The binder covered a mostly helical surface of an ABM domain-containing protein from Bacteroidota, where a patch of phenylalanines was bordered by charged side chains and the edge of a strand. The binder itself was a 65-residue minibinder that presented two helices and a trailing loop to this surface.

Target sequence: MVIEYIRYQVELSGREAFLAAYTQAAAQLDASPYCLTYQLSECLEEAGQFILRIEWTSAGEHLDGFRKSDLFPAFFAHVKGFFTSIQEMRHYQFIPLHGKKEPAA

Starting binder sequence: GESNKENIEELEVLYEIKAALQRIIRRARRSGADRKVLRALERLSNRVEDEIDQLIDEIFPRVQR

All structures and effects came from computational modelling and scoring of the interface, not from experiment. Each trial was compared with the parent sequence, the best design up to that point. All substitutions were in the binder, and residues numbered above 65 always belong to the target.

At the start, binder Ile8, Leu11, Glu12 and Tyr15 in the first helix surrounded target Phe76. Binder Ile56 in the second helix and Phe60 in the loop lay against target Arg67 and Phe72.

In trial 1, p.Ile8Tyr+p.Leu11Phe+p.Tyr15Asn+p.Arg62Met underperformed in silico. No reliable binding mode emerged. Binder Ile8, Leu11 and Tyr15 had all rested on target Phe76, so enlarging two and shrinking the third may have spoiled the fit. Arg62 had also formed a salt bridge with target Asp64, which methionine cannot make.

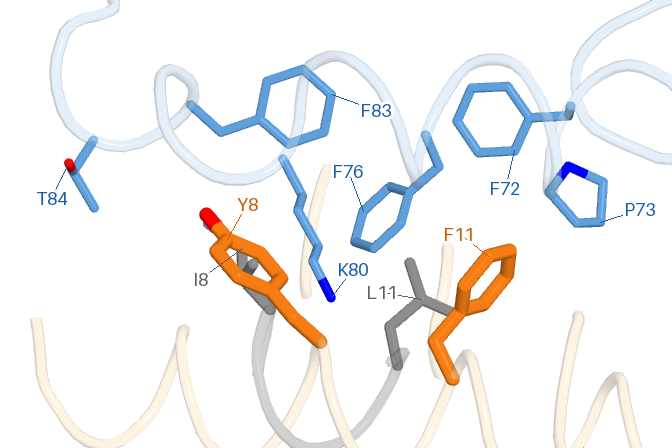
p.Ile8Tyr and p.Leu11Phe near target Phe76 and Phe83, with old side chains in gray, new ones in orange and target residues in blue. Dashes in these pictures mark polar contacts in a single prediction; the text follows the consensus of the predictions, so the two can differ.

Trial 2, p.Glu12Gly+p.Ile56Trp, was superior by the score and became the parent sequence. Binder Trp56 kept the isoleucine's contacts with target Arg67 and Phe72 and also reached Phe83, while Gly12 gave up a salt bridge to Lys80. The binder shifted, and its Lys18 and Gln22 gained hydrogen bonds to the target Lys68 backbone and Asp70, respectively. The broad indole plausibly suited the aromatic patch, although neither substitution was tested alone.

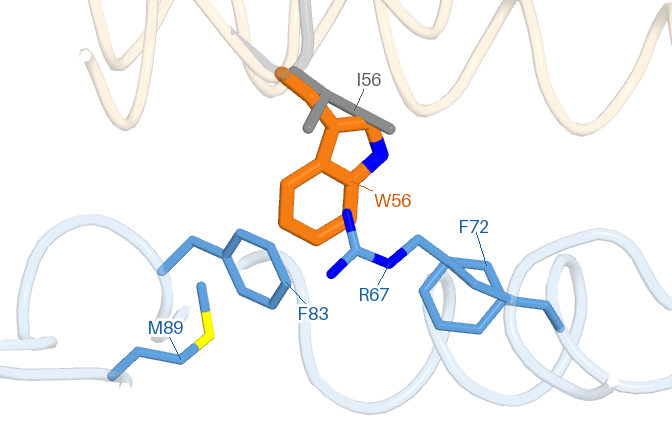
p.Ile56Trp with target Arg67, Phe72, Phe83 and Met89, the old binder overlaid on the new pose.

Predicted affinity was far lower in trial 3, with p.Gly12Asn+p.Tyr15His+p.Glu49Ser+p.Phe60Leu. The complex could not be modelled with confidence. Binder Tyr15 had covered target Phe72, Pro73 and Phe76, and Phe60 had covered Phe83, Ile86 and Met89. Shrinking both may have removed too much nonpolar surface at once.

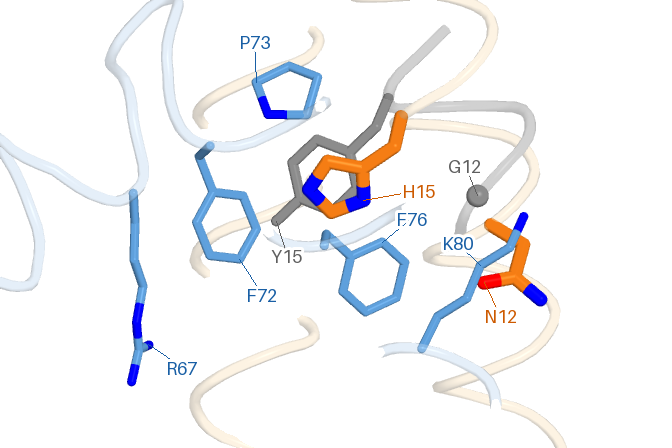
p.Tyr15His and p.Gly12Asn beside target Phe72, Pro73, Phe76 and Lys80.

For trial 4, p.Asn4Arg+p.Glu49Ser was inferior by the score. Binder Arg4 only grazed target Phe83 and Ile86, and Ser49 lost the glutamate's marginal contact with Lys68. The hydrogen bonds from binder Lys18 and Gln22 also disappeared, which may have mattered more than either local change.

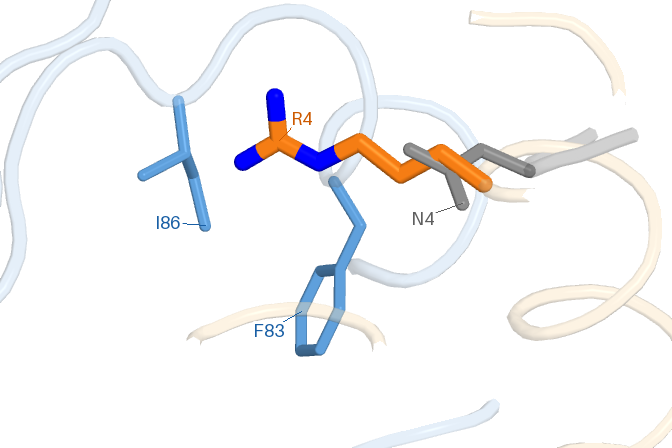
p.Asn4Arg near target Phe83 and Ile86.

In trial 5, p.Tyr15His+p.Lys18Asn+p.Ile59Leu+p.Gln64Tyr outperformed the parent sequence in silico and replaced it. Binder His15 stayed against target Phe72 and now both lay along Arg67 and hydrogen-bonded to its backbone, a plausible fit for a compact, polar ring. Binder Asn18 lost the lysine's hydrogen bond, and Leu59 and Tyr64 made little or no contact. Elsewhere, binder Glu9 paired with target Lys80. His15 had also appeared in trial 3, so any benefit depended on the accompanying residues.

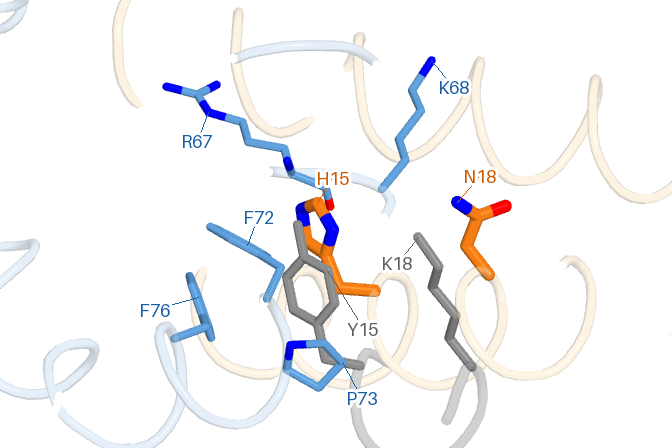
p.Tyr15His and p.Lys18Asn with target Arg67, Lys68 and Phe72.

Trial 6, p.Ile8Trp+p.Glu16Trp, was expected to reduce affinity sharply. In the first helix, Trp8 added target Ile86 to the isoleucine's contacts with Phe76 and Phe83, while Trp16 held Pro73 more loosely than glutamate had. Binder Trp56 and Phe60 both lost Phe83, suggesting that the bulkier residue at position 8 crowded them out.

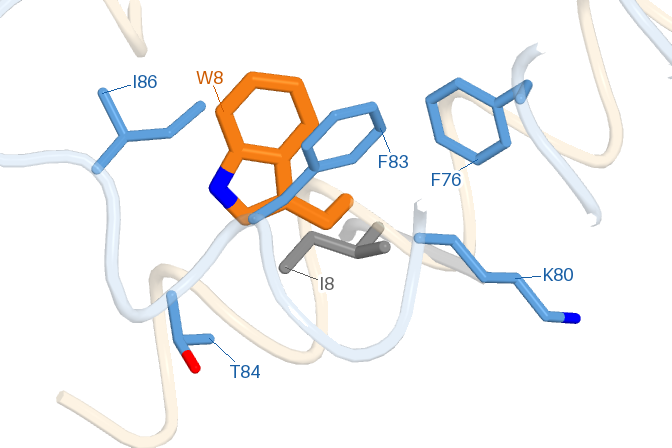
p.Ile8Trp among target Phe76, Phe83 and Ile86.

With p.Glu9Trp+p.Leu11Arg+p.Glu49Ala+p.Phe60Tyr, trial 7 was far inferior by the score. It yielded no dependable pose. The substitutions removed the glutamates that had paired with target Lys80 and Lys68, put a charge where leucine had met Phe76, and added a hydroxyl to the ring facing Phe83, Ile86 and Met89. Any of these could have contributed.

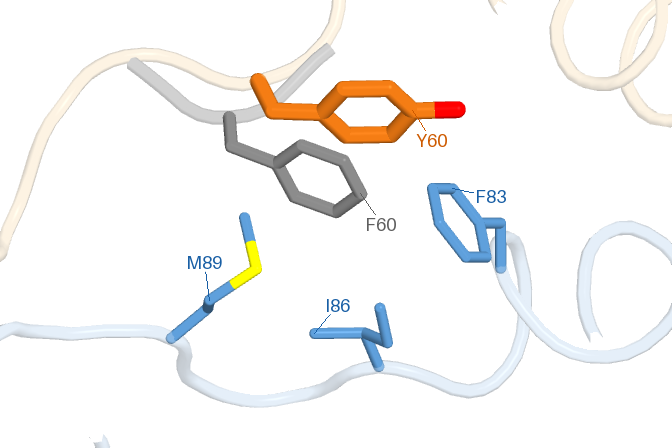
p.Phe60Tyr with target Phe83, Ile86 and Met89, the variant overlaid on the earlier design's pose.

In trial 8, p.Ile8Asp+p.Asn18Ala+p.Arg26Asp+p.Arg62Leu underperformed by a wide margin in silico. The binder's placement was again uncertain. A carboxylate at position 8 was probably a poor match for target Phe76 and Phe83, and Asp26 put a like charge where arginine had formed a salt bridge with target Asp70.

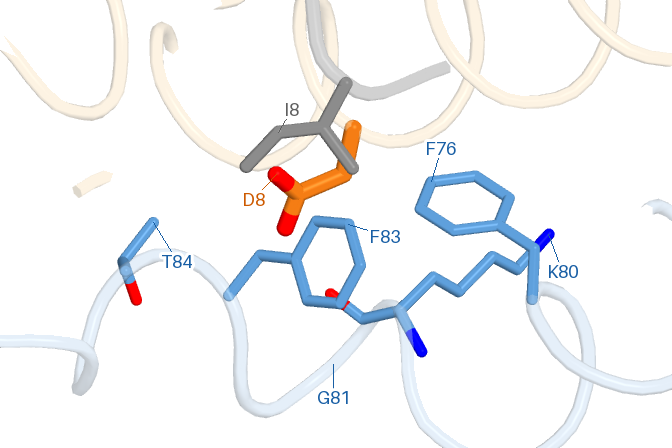
p.Ile8Asp near target Phe76 and Phe83.

Trial 9, p.Leu11Val+p.His15Met, gave a much lower predicted affinity. No convincing complex was obtained, so the explanation rests on the parent sequence. Valine may have been too short to replace leucine against target Phe76, and methionine could not donate the histidine's hydrogen bond to the Arg67 backbone.

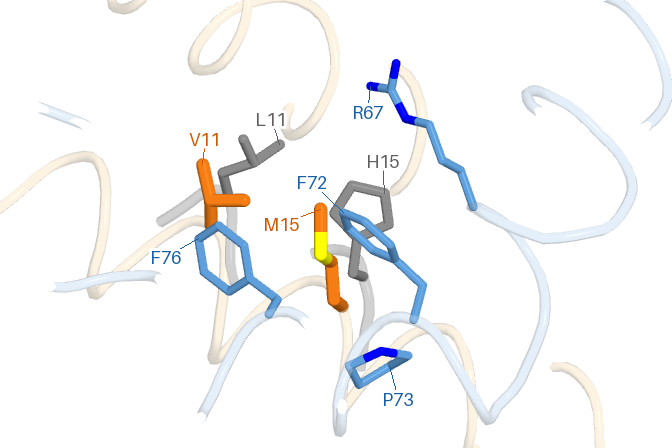
p.His15Met and p.Leu11Val near target Arg67, Phe72 and Phe76.

The trial 10 variant, p.His15Tyr+p.Glu16Val+p.Arg26His+p.Phe60Tyr, was inferior by the score. Binder Tyr15 lay on target Phe72 and Phe76 without bonding to Arg67, Val16 kept Pro73, and His26 lost the salt bridge to Asp70. In the loop, Tyr60 hydrogen-bonded to the Phe83 backbone but no longer packed against Phe83 or Met89. Binder Trp56 also left Arg67 and Phe72, so the new bond apparently did not repay the lost packing.

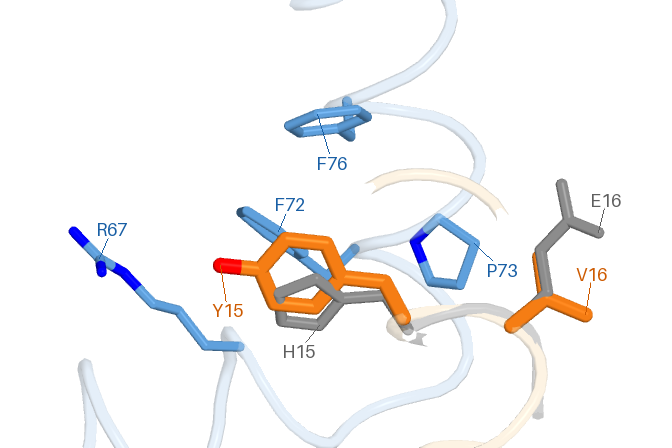
p.His15Tyr and p.Glu16Val with target Arg67, Phe72, Pro73 and Phe76.

In trial 11, p.Glu9Arg+p.Leu11Phe+p.Glu49Lys+p.Arg62Lys was expected to reduce affinity greatly. Binder Phe11 reached target Phe72 as well as Phe76, but the charge reversals at positions 9 and 49 abolished the salt bridges to Lys80 and Lys68. Binder Arg23 lost Asp70, and Lys62 only skimmed Arg90. Positive charges facing the target's lysines were a likely liability.

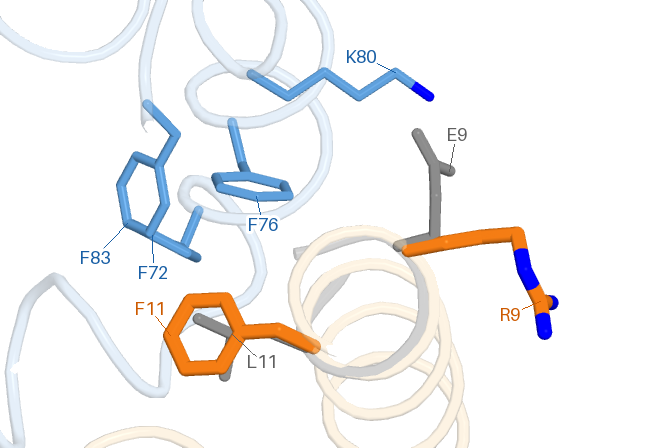
p.Leu11Phe and p.Glu9Arg near target Phe72, Phe76 and Lys80.

Trial 12, p.Lys5Ala+p.Leu11Gln, underperformed in silico. Position 5 had no stable contact before or after, and Gln11 still lay against target Phe76. However, binder His15 lost its hold on Arg67, and Glu9 its salt bridge to Lys80. A polar amide may have seated the first helix less well than leucine did.

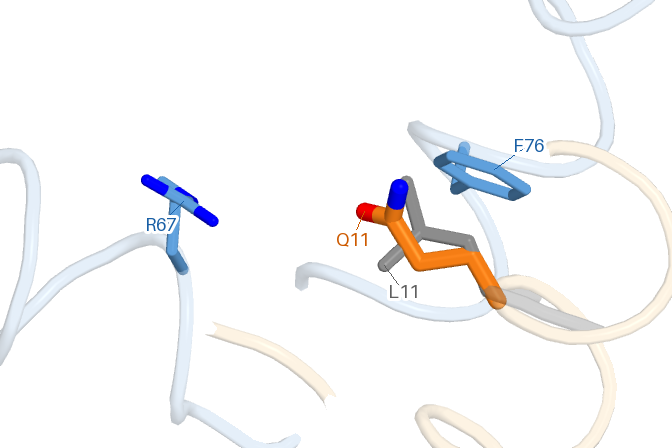
p.Leu11Gln with target Arg67 and Phe76.

For p.Gly12Val+p.Asn18Gln, in trial 13, predicted affinity was far lower. The model did not settle on a pose. Binder Gly12 and Asn18 had only brushed target Phe76 and Lys68, respectively, so the earlier contacts did not explain the loss. Valine's branching close to the backbone may have been awkward in this helix.

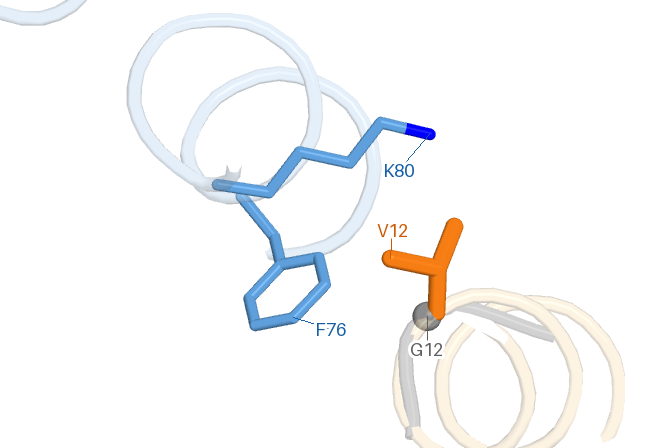
p.Gly12Val near target Phe76 and Lys80, the variant overlaid on the earlier design's pose.

Trial 14, p.Gln22Val+p.Arg62Ala, was about equal by the score, and the parent sequence was retained. Binder Val22 lost a faint contact with target Lys68, and Ala62 removed a positive charge near Arg90. Binder Asn18 gained a hydrogen bond to the Lys68 backbone while Arg26 lost its salt bridge to Asp70, changes that may have offset each other.

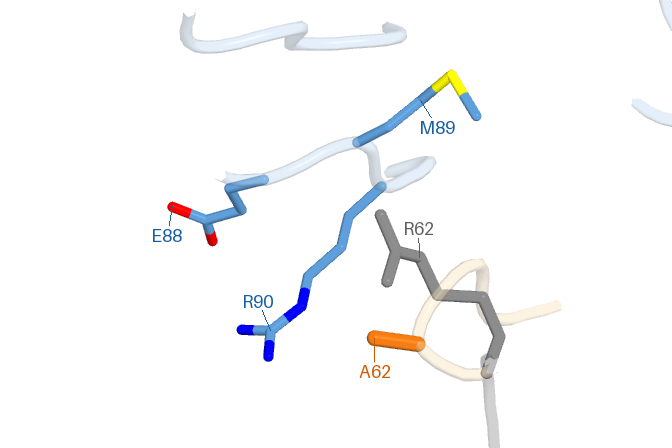
p.Arg62Ala beside target Glu88, Met89 and Arg90.

In trial 15, p.His15Arg+p.Arg62Leu was markedly inferior by the score. No trustworthy interface was found. Because binder Arg62 had been dispensable in trial 14, position 15 was the likelier cause: a long, cationic side chain had replaced a small ring directly beside target Arg67.

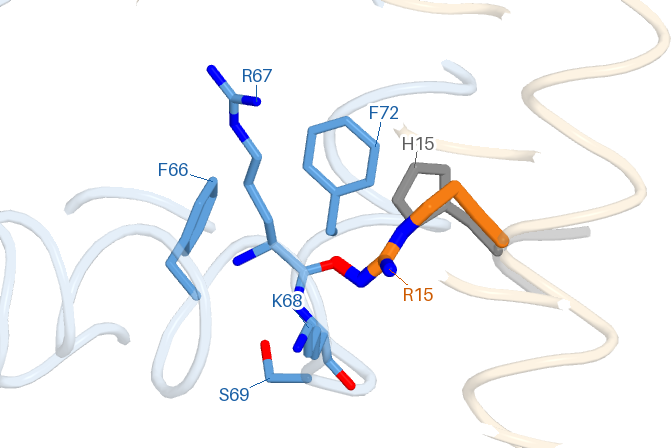
p.His15Arg near target Arg67, Lys68 and Phe72.

Trial 16, p.His15Phe+p.Glu16Gln+p.Ala19Lys+p.Arg26His, underperformed heavily in silico. The binding mode was unresolved. Phenylalanine kept a ring at position 15 but could not hydrogen-bond to target Arg67, and lysine may have been too large where alanine had met Pro73. Binder Glu16 on Pro73 and Arg26 on Asp70 were replaced too, leaving the cause open.

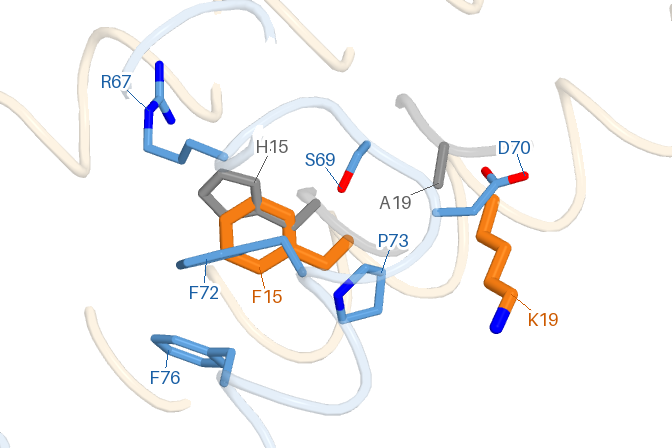
p.His15Phe and p.Ala19Lys near target Arg67, Asp70, Phe72 and Pro73.

In trial 17, p.Gly12Phe+p.Glu49Ser was expected to enhance affinity and became the parent sequence. Where glycine had scarcely reached target Phe76, binder Phe12 lay against Pro73, Phe76, Ala77 and Lys80. Ser49 exchanged the salt bridge to Lys68 for a hydrogen bond, and binder Asn18 and Ile52 also engaged that lysine. The flat ring probably filled the space along the target helix in a way that asparagine and valine could not. Ser49 had appeared in trials 3 and 4 without a gain, which favored Phe12 as the explanation without isolating it.

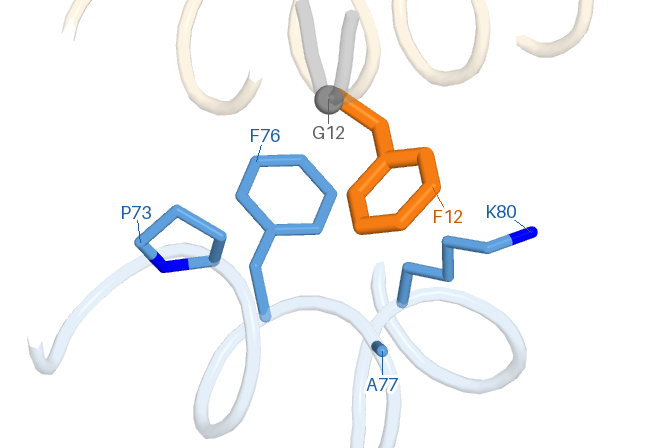
p.Gly12Phe with target Pro73, Phe76, Ala77 and Lys80.

With p.Leu11Phe+p.Glu16Ala+p.Gln22Phe+p.Phe60Arg, trial 18 had a far lower predicted affinity. The binder could not be placed reliably. Positions 16 and 22 had contributed little contact, whereas Leu11 had rested on target Phe76 and Phe60 on Phe83, Ile86 and Met89. Arginine was probably ill suited to that nonpolar site.

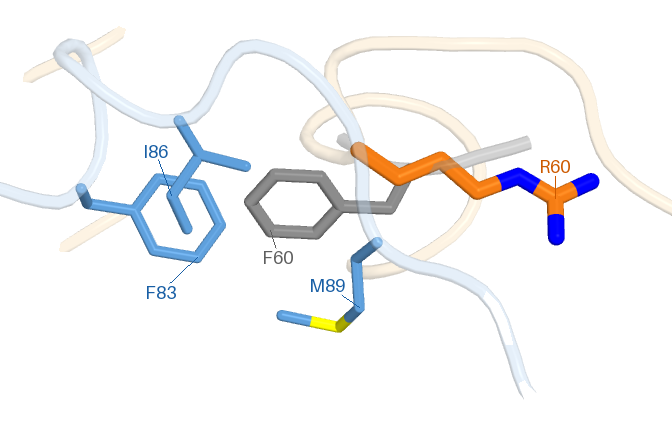
p.Phe60Arg near target Phe83, Ile86 and Met89.

The best design overall came from trial 17 and carried p.Glu12Phe+p.Tyr15His+p.Lys18Asn+p.Glu49Ser+p.Ile56Trp+p.Ile59Leu+p.Gln64Tyr relative to the start. It was far superior to the starting binder by the score, and its interface was modelled with confidence.

Final binder sequence: GESNKENIEELFVLHEINAALQRIIRRARRSGADRKVLRALERLSNRVSDEIDQLWDELFPRVYR

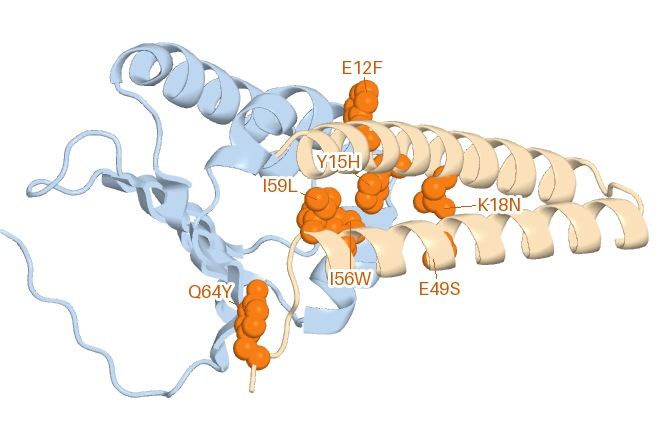
The whole final complex, with the target in pale blue, the binder in pale orange and the side chains that differ from the start as orange spheres.

Although no substitution was tested alone, the predictions favored a binder that covered the target's Phe72, Phe76 and Phe83 with closely fitting nonpolar side chains. These were medium-sized aliphatic residues at positions 8 and 11, phenylalanine at 12, tryptophan at 56, and phenylalanine at 60, which also reached target Ile86 and Met89. Histidine was favored at 15, where it combined ring packing with a hydrogen bond to the Arg67 backbone, and a small alanine at 19 sat against Pro73. Around this core, the favored design placed an acid at 9 for target Lys80, arginines at 23 and 26 for Asp70, and Asn18, Ser49, Ile52 and Asp53 around Lys68.

The predictions disfavored variants with larger rings at binder positions 8 or 11, charges at 8, 11 or 60, asparagine or valine at 12, or replacements for His15 or Phe60. They also argued against placing like charges opposite target Lys68, Asp70 and Lys80, and against gaining a new contact at the expense of the packing by Trp56 and Phe60.